Student: A tyrosine stands out among the alanines, valines and charged residues of this helical site. The target is a four helix bundle protein from the Terrabacteria group, and the binder is a nanobody.

Target sequence: MSDFRKLEVWQLARRLVADLYVITEGWPRSERYGLASQIQRAGVSIAANVAEGSGRKADGDFRRFVDFALGSASEVECLLILAGDLNLSHTAELETGIEDVRRVRRMLIGLRRSL

Starting binder: QVQLQESGGGLVQSGGSLRLSCAASRNVLDFIAIGWYRQAPGNQRELVASIYINGTLKYVDSVKGRFTISRDIAENTVYLQMNSLNPEDTAVYYCKGFLIDSGGEEDYWGKGTQVTVSS

Modelled complex:
């Protein structure tokens, strides 16, 4: 039985989720059902997929959930870039969020290779 | 099995102070965020203050400079220090904890504690 809490990528994904919520919290109410919600859901999906995959017995199943997490990481990055295009946050905040998701993505690739 | 229990509410005169406590049944650092929300009669529940796992503090504009959120890891408790209270602060105050585990994302709410500010 795997304990996902011991996975460094899961811990980093949790901190990314906090960053994403902080970034999007101050956005206009009209964006809360749109872009902000999508960023938050995609961020949560990274951590949730890693946690679910770690509970699977077969490495092939775990790898599949890591692939889902990688997709969600790409979505977060895409949506943060779009938020910048729409001037929804300060450039420094968005750059920090993008760097954080890229770090998570690199760790997910490493995890996938080990499976 | 996550439980959040608020305490410290009560009746206070305008200009007074109260300290609310939210005791968690597990490590407060297991939460992505723990926050205080309030609901006055006839209104929607609104965010008052949050503390995030990354250390970020957020406050609604109407309480900035008067309220302070903090956490005590040893006591598994999050506090809301409320100073310079006015009647507009009258509400039921709820603690909310947000975490992610193997079952997905979960929001946990306390039962609430009444804060009443008289003029």
């Amino acid at each position: 039985m795997s304990d996902f809490r011991k996975l460094e990528v899961w811990q980093l994904a949790r901190r990314l989720v906090a960053d994403l919520y902080v970034i999007t919290e101050g956005w206009p109410r009209s964006e809360r059902y749109g872009l902000a919600s999508q960023i938050q859901r995609a961020g949560v999906s990274i951590a949730a997929n890693v946690a679910e995959g770690s509970g699977r017995k077969a490495d092939g199943d775990f790898r599949r959930f890591v692939d889902f997490a990688l997709g969600s990481a790409s979505e977060v990055e895409c949506l943060l870039i779009l938020a910048g295009d729409l001037n929804l946050s300060h450039t420094a905040e968005l750059e920090t969020g993008i760097e954080d998701v890229r770090r998570v993505r690199r760790m997910l690739i490493g995890l996938r290779r080990s499976l | 099995q996550v439980q959040l229990q608020e305490s410290g509410g009560g009746l206070v005169q305008s200009g007074g102070s109260l300290r609310l406590s939210c005791a968690a049944s597990r490590n407060v650092l297991d939460f992505i965020a723990i926050g205080w929300y309030r609901q006055a009669p006839g209104n929607q529940r609104e965010l008052v203050a949050s503390i995030y796992i990354n250390g970020t503090l957020k406050y609604v504009d109407s309480v900035k400079g008067r309220f302070t959120i903090s956490r005590d890891i040893a006591e598994n408790t999050v506090y809301l220090q409320m100073n310079s209270l006015n009647p507009e602060d009258t509400a039921v105050y709820y603690c909310k904890g947000f975490l992610i585990d193997s079952g997905g994302e979960e929001d946990y709410w306390g039962k609430g504690t009444q804060v009443t500010v008289s003029s």

How do they meet?

Tutor: Everything said here about structures and binding comes from computed predictions, with nothing measured. Numbering runs sequentially along each chain, without an antibody scheme. That tyrosine, the target's Tyr21, lies against the binder's Tyr52 in CDR2 and Phe98 in CDR3, while the CDR1 backbone hydrogen-bonds to the target's Arg14.

Student: Does the first round's edit, Y52F, help or hurt binding?

Tutor: It is predicted to hurt. The binder's Tyr52 rests against target Ala18, Tyr21 and Val22 and hydrogen-bonds to Glu25. Phenylalanine keeps the ring but lacks the hydroxyl, and the variant has no reliable placement, which suggests the hydroxyl matters.

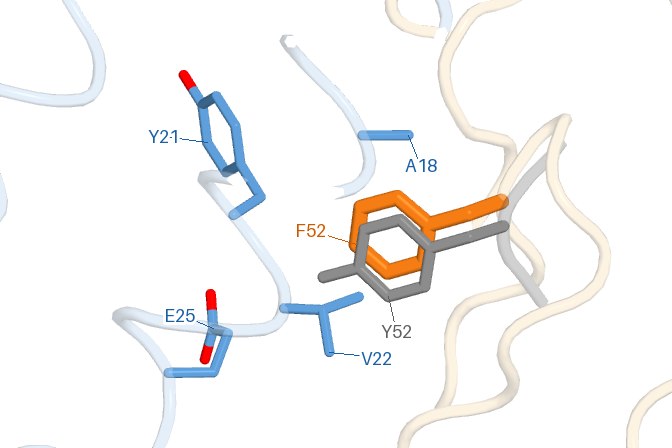
Y52F beside target Ala18, Tyr21, Val22 and Glu25, with the old side chain gray, the new one orange and target residues blue. The close-ups each come from a single predicted structure, whose polar contacts are dashed; the text counts only contacts that most of the models share.

Student: After I100L, how well does the binder bind?

Tutor: Less well, by prediction. Ile100 in CDR3 sits on a nonpolar target patch of Val17, Val44, Ala47 and Ala48. With leucine, no convincing complex emerges. Leucine is the same size but branches farther from the backbone, so shape probably counts here.

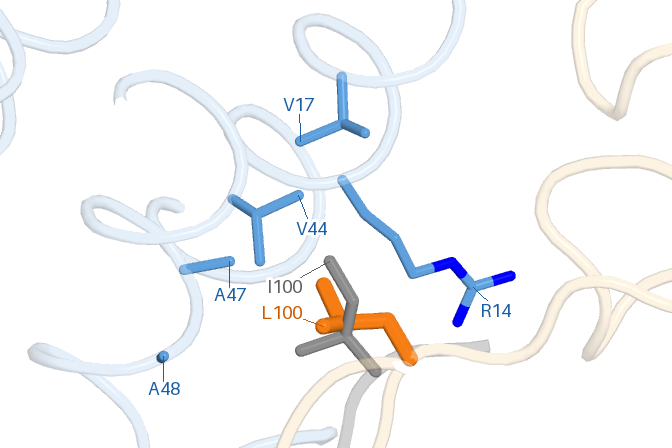
I100L with target Arg14, Val17, Val44, Ala47 and Ala48.

Student: Were the binder to carry T56M, how would it fare against the incumbent, our best design so far?

Tutor: Likely worse. Thr56 in CDR2 leans on target Val22, and with methionine the binding geometry becomes uncertain. A long, flexible side chain may suit this contact less than a short one.

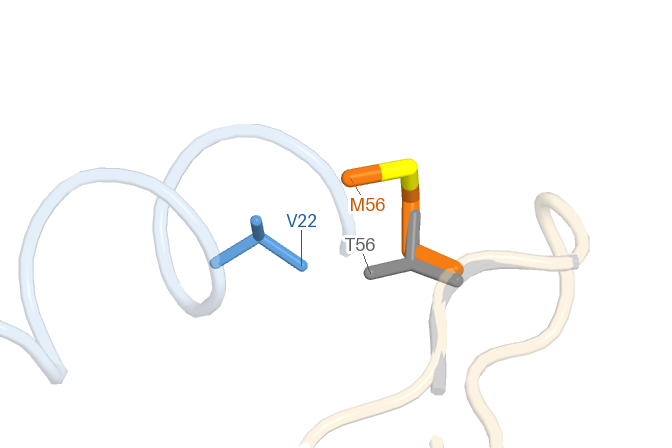
T56M next to target Val22.

Student: True or false: a variant with S102A and E106Q binds about as well as the incumbent?

Tutor: False; it is predicted to bind better and becomes the incumbent. In CDR3, Ser102 touches target Phe4, whereas Ala102 meets target Ala51, a reasonable partner for a methyl group. Binder position 106 has no lasting contact before or after, and binder Glu105 leaves target Val44. The edits arrive together, so neither can claim the gain alone.

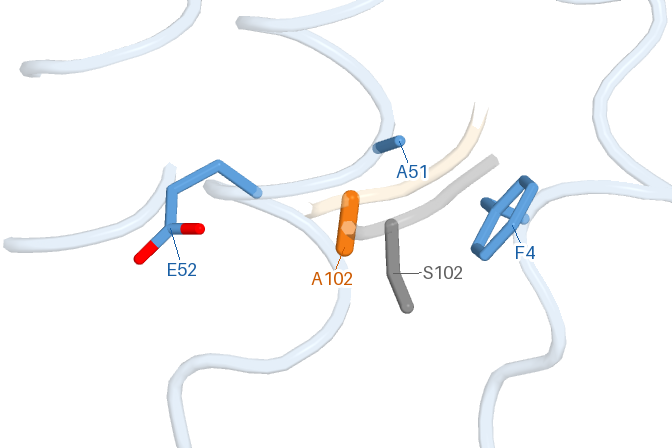
S102A with target Phe4, Ala51 and Glu52.

Student: What does G104W do to affinity?

Tutor: It reduces predicted affinity. Gly104 in CDR3 only grazes target Ala48, and the tryptophan variant cannot be placed with confidence. The loop may need glycine's small size or backbone freedom.

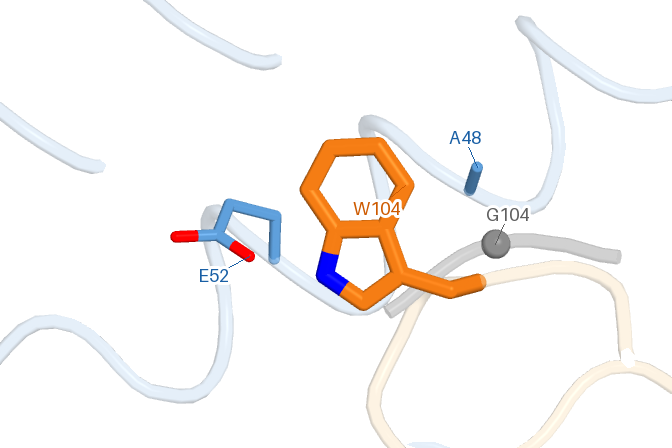
G104W near target Ala48 and Glu52.

Student: Does F31I help or hurt?

Tutor: It hurts predicted binding badly. Phe31 in CDR1 just brushes target Arg14, yet isoleucine leaves no dependable pose. So slight a contact doesn't explain the loss; perhaps the ring supports the loop's shape.

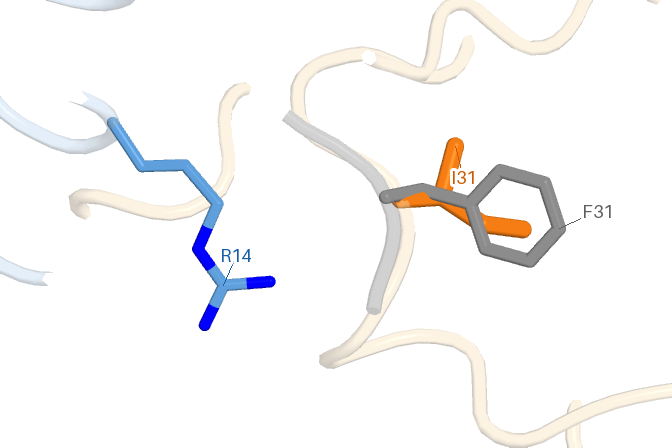
F31I beside target Arg14.

Student: After Y52F, now on the incumbent carrying S102A and E106Q, how well does it bind?

Tutor: Far less well, the predictions say. Here the binder's Tyr52 still lies against target Ala18, Tyr21 and Val22, but shows no hydrogen bond to Glu25. Phenylalanine again gives no trustworthy complex, so losing that bond cannot be the whole explanation.

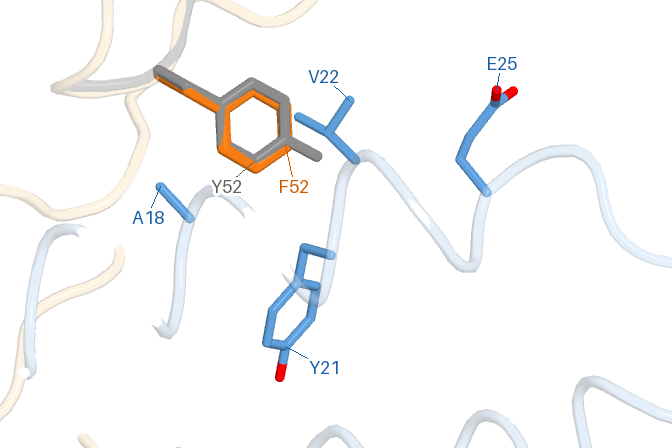
Y52F with target Ala18, Tyr21, Val22 and Glu25.

Student: How would a binder carrying Y52V and I100M fare against the incumbent?

Tutor: Likely far worse. Binder Tyr52 covers target Ala18, Tyr21 and Val22, and binder Ile100 covers the nonpolar patch. With both replaced, no clear pose remains. Valine removes a broad ring and methionine adds flexibility, but their effects cannot be separated.

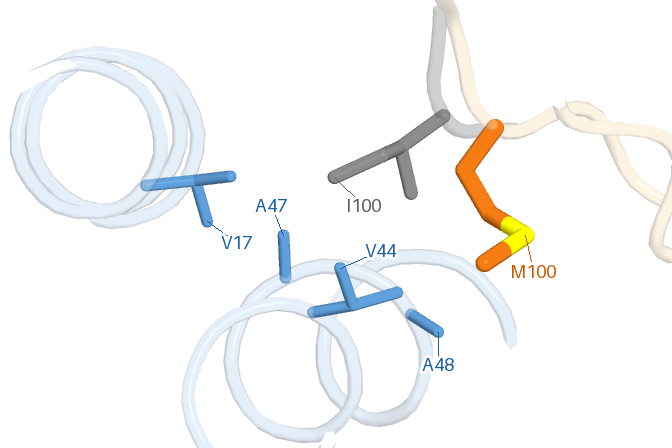
I100M, with the variant laid onto the earlier design's pose, beside target Val17, Val44, Ala47 and Ala48.

Student: Suppose I claim that I100W binds about as well as the incumbent. True or false?

Tutor: False; its modelled binding is far worse. Binder Ile100 fits against target Val17, Val44, Ala47 and Ala48, while the tryptophan variant finds no settled position. Its double ring is hydrophobic too, but probably the wrong size and shape for this patch.

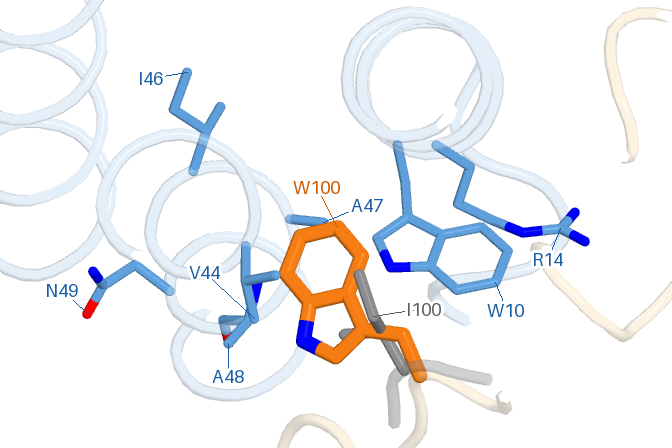
I100W, with the variant laid onto the earlier design's pose, among target Trp10, Arg14, Val44, Ile46, Ala47, Ala48 and Asn49.

Student: What does L99I do to affinity?

Tutor: It raises predicted affinity, and the edit joins the incumbent. Neither side chain at this CDR3 position keeps contact with the target. Elsewhere, binder Ala102 gains target Glu52, and binder Phe98 loses a contact with target Val17. The benefit is presumably indirect, with branching near the backbone adjusting the loop.

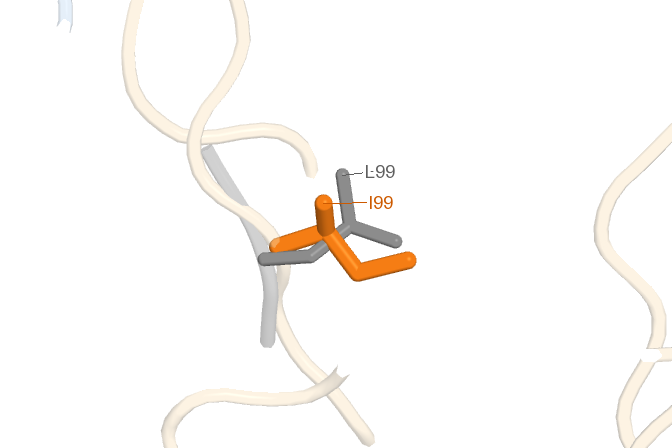
L99I, with no target residue close enough to be drawn.

Student: Is I32L a help or a hindrance?

Tutor: A large hindrance to computed binding. Ile32 in CDR1 nestles against target Arg14 and Ala18, and with leucine the complex is no longer well defined. Both are similarly hydrophobic, which points to the position of the branch.

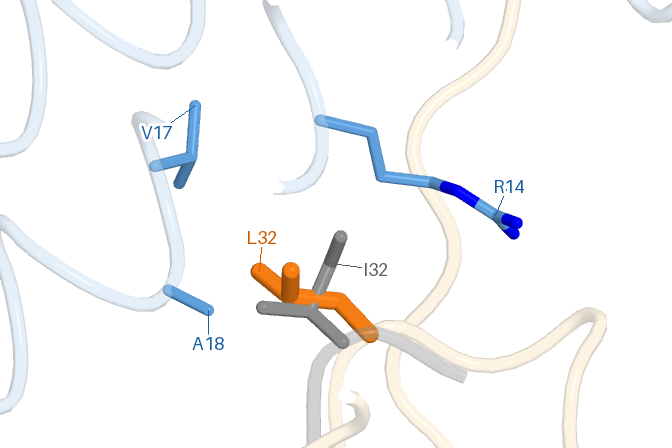
I32L with target Arg14, Val17 and Ala18.

Student: After I100V, how well does the binder bind?

Tutor: Better than before, by prediction, so this is the new incumbent. Binder Val100 keeps target Val44 and Ala47 but gives up Val17 and Ala48, while binder Ile32 picks up Val17. Valine, like isoleucine, branches at the beta carbon, next to the backbone; leucine, methionine and tryptophan do not. I infer that this spot prefers a compact, beta-branched side chain, even one that touches less.

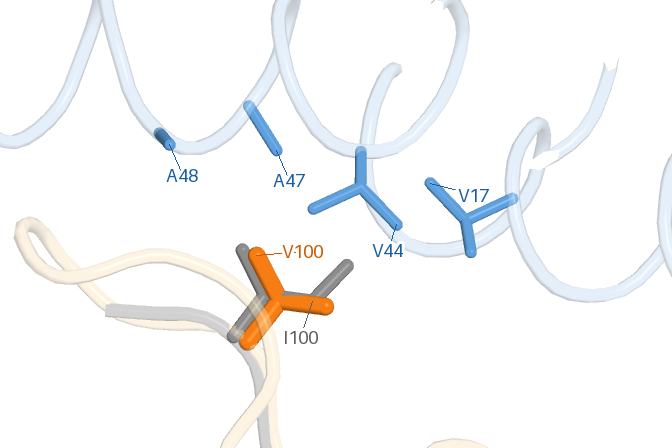
I100V with target Val17, Val44, Ala47 and Ala48.

Student: Were it to carry A33V, how would it compare with the incumbent?

Tutor: Likely much worse. Neither residue at this CDR1 position holds a target contact. Yet binder Glu105 trades its hydrogen bond to target Tyr21 for contact with Val44, and binder Ala102 loses target Glu52. The added bulk may shift CDR3 from within the binder.

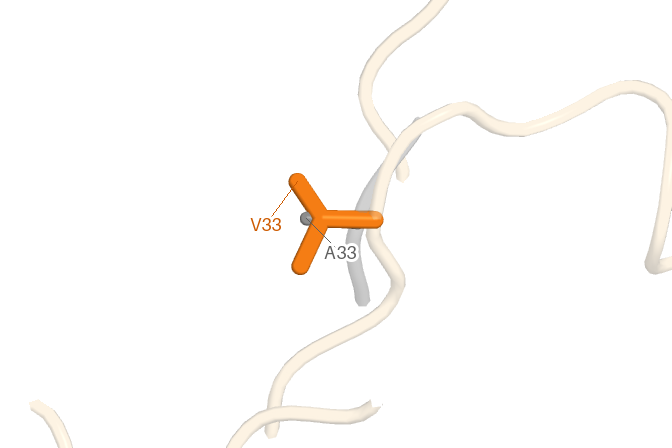
A33V, with no target residue near enough to show.

Student: True or false: G104P and the incumbent bind about equally?

Tutor: False; the variant is expected to bind far worse. Binder Gly104 skims target Val44 and Ala48, whereas proline makes no lasting contact. Binder Val100 loses target Val44, and binder Ala102 loses target Ala51 and Glu52. A new salt bridge from binder Asp101 to target Arg5 does not compensate. With tryptophan also unfavorable, the loop seems to need a small, flexible residue here.

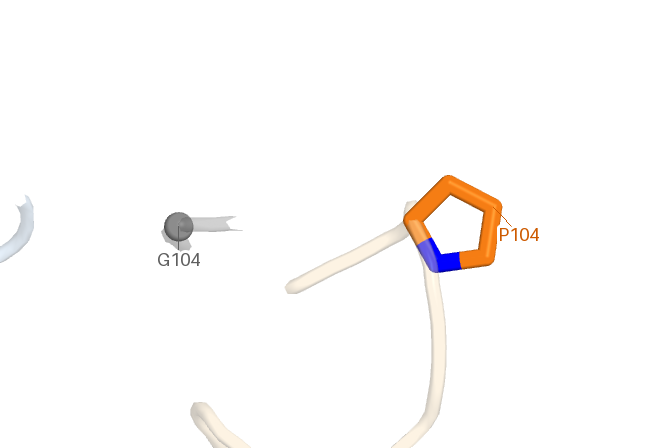
G104P, with the old binder laid onto the new pose and no target residue close enough to be drawn.

Student: What does F98Y do to affinity?

Tutor: It sharply reduces predicted affinity. Phe98 in CDR3 presses against target Tyr21, and the tyrosine variant lacks a credible pose. The added hydroxyl may be crowded, or buried without a hydrogen-bond partner.

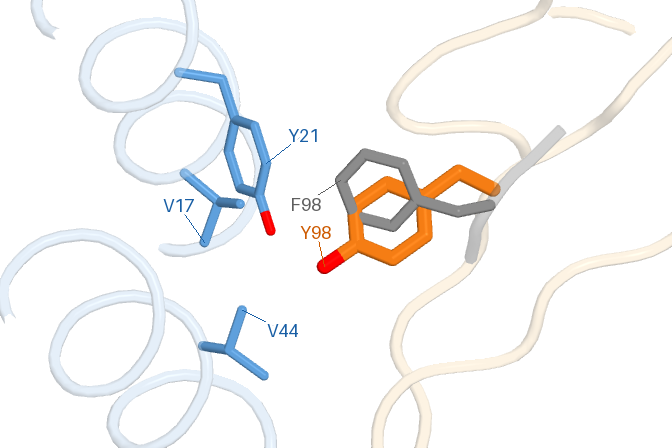
F98Y with target Val17, Tyr21 and Val44.

Student: Does E105W help or hurt?

Tutor: It greatly hurts modelled binding. Glu105 in CDR3 hydrogen-bonds to target Tyr21. Tryptophan instead lies against Tyr21 and Val44, and binder Ile32 loses target Val17. Extra nonpolar contact apparently cannot replace a well-placed carboxylate.

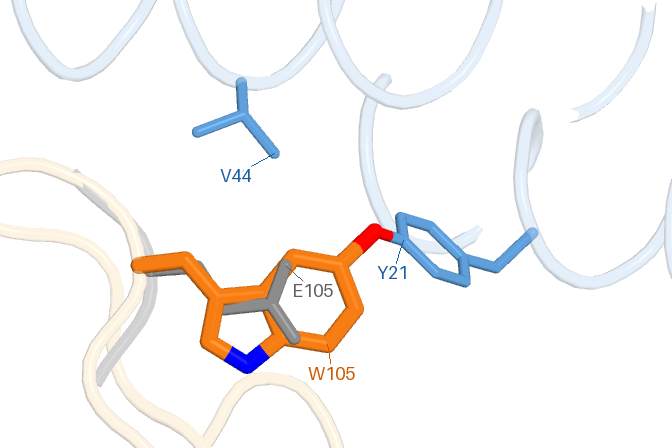
E105W beside target Tyr21 and Val44.

Student: After T56Y and F98L, how well does it bind?

Tutor: Far less well, by prediction. Binder Tyr56 touches target Val22 as threonine does, and binder Leu98 touches target Tyr21 as phenylalanine does. The unchanged partners don't explain the drop, and neither edit can be blamed alone.

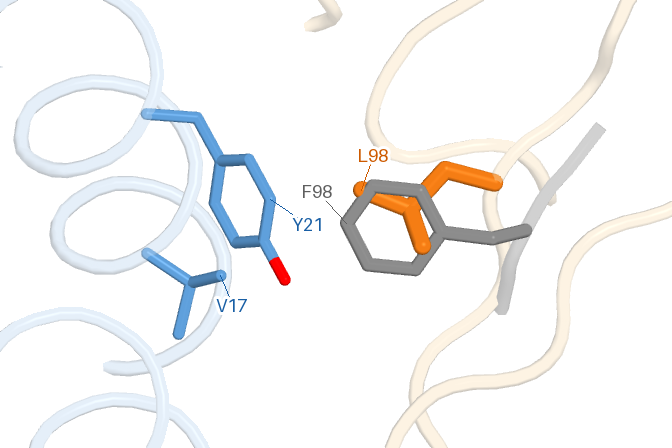
F98L with target Val17 and Tyr21.

Student: Which design is best overall?

Tutor: The one carrying L99I, I100V, S102A and E106Q. It is predicted to bind far better than the start, with moderate confidence in its interface.

Final binder: QVQLQESGGGLVQSGGSLRLSCAASRNVLDFIAIGWYRQAPGNQRELVASIYINGTLKYVDSVKGRFTISRDIAENTVYLQMNSLNPEDTAVYYCKGFIVDAGGEQDYWGKGTQVTVSS

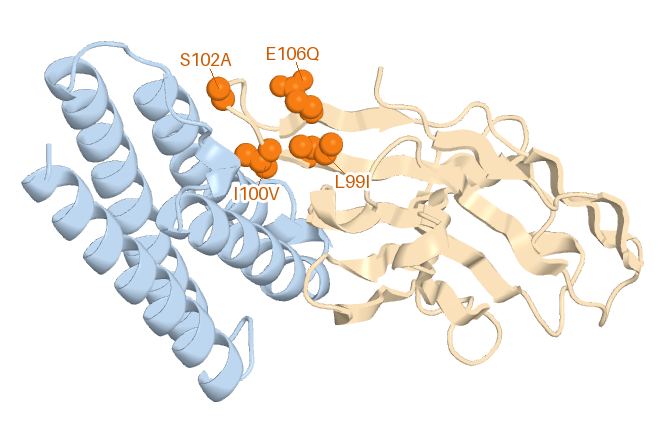
The whole final complex, with the target pale blue, the binder pale orange and side chains that differ from the start as orange spheres.

Student: So what does this target want from a binder?

Tutor: The predictions favor surrounding target Tyr21 with the binder's Tyr52 and Phe98 rings and a hydrogen bond from its Glu105. Tyr52 also bonds to target Glu25, and the binder's short Thr56 sits beside Lys58 on target Val22. Further hydrogen bonds link binder Asn54 to target Asp19, and the backbone of binder Leu29 and Asp30 to target Arg14.

They also favor compact, beta-branched side chains: binder Ile32 on target Arg14, Val17 and Ala18, and binder Val100 on target Val44 and Ala47. The binder's small Ala102 meets target Ala51 and Glu52, though its benefit is seen only together with E106Q. Behind these contacts, the binder's Phe31, Ala33, Ile99 and Gly104 appear to support the loops.

They disfavor leucine at binder positions 32 and 100, tryptophan at 100, 104 or 105, proline at 104, methionine at 56, and valine at 33. Even the hydroxyls appear specific: keep the one at 52, and avoid adding one at 98.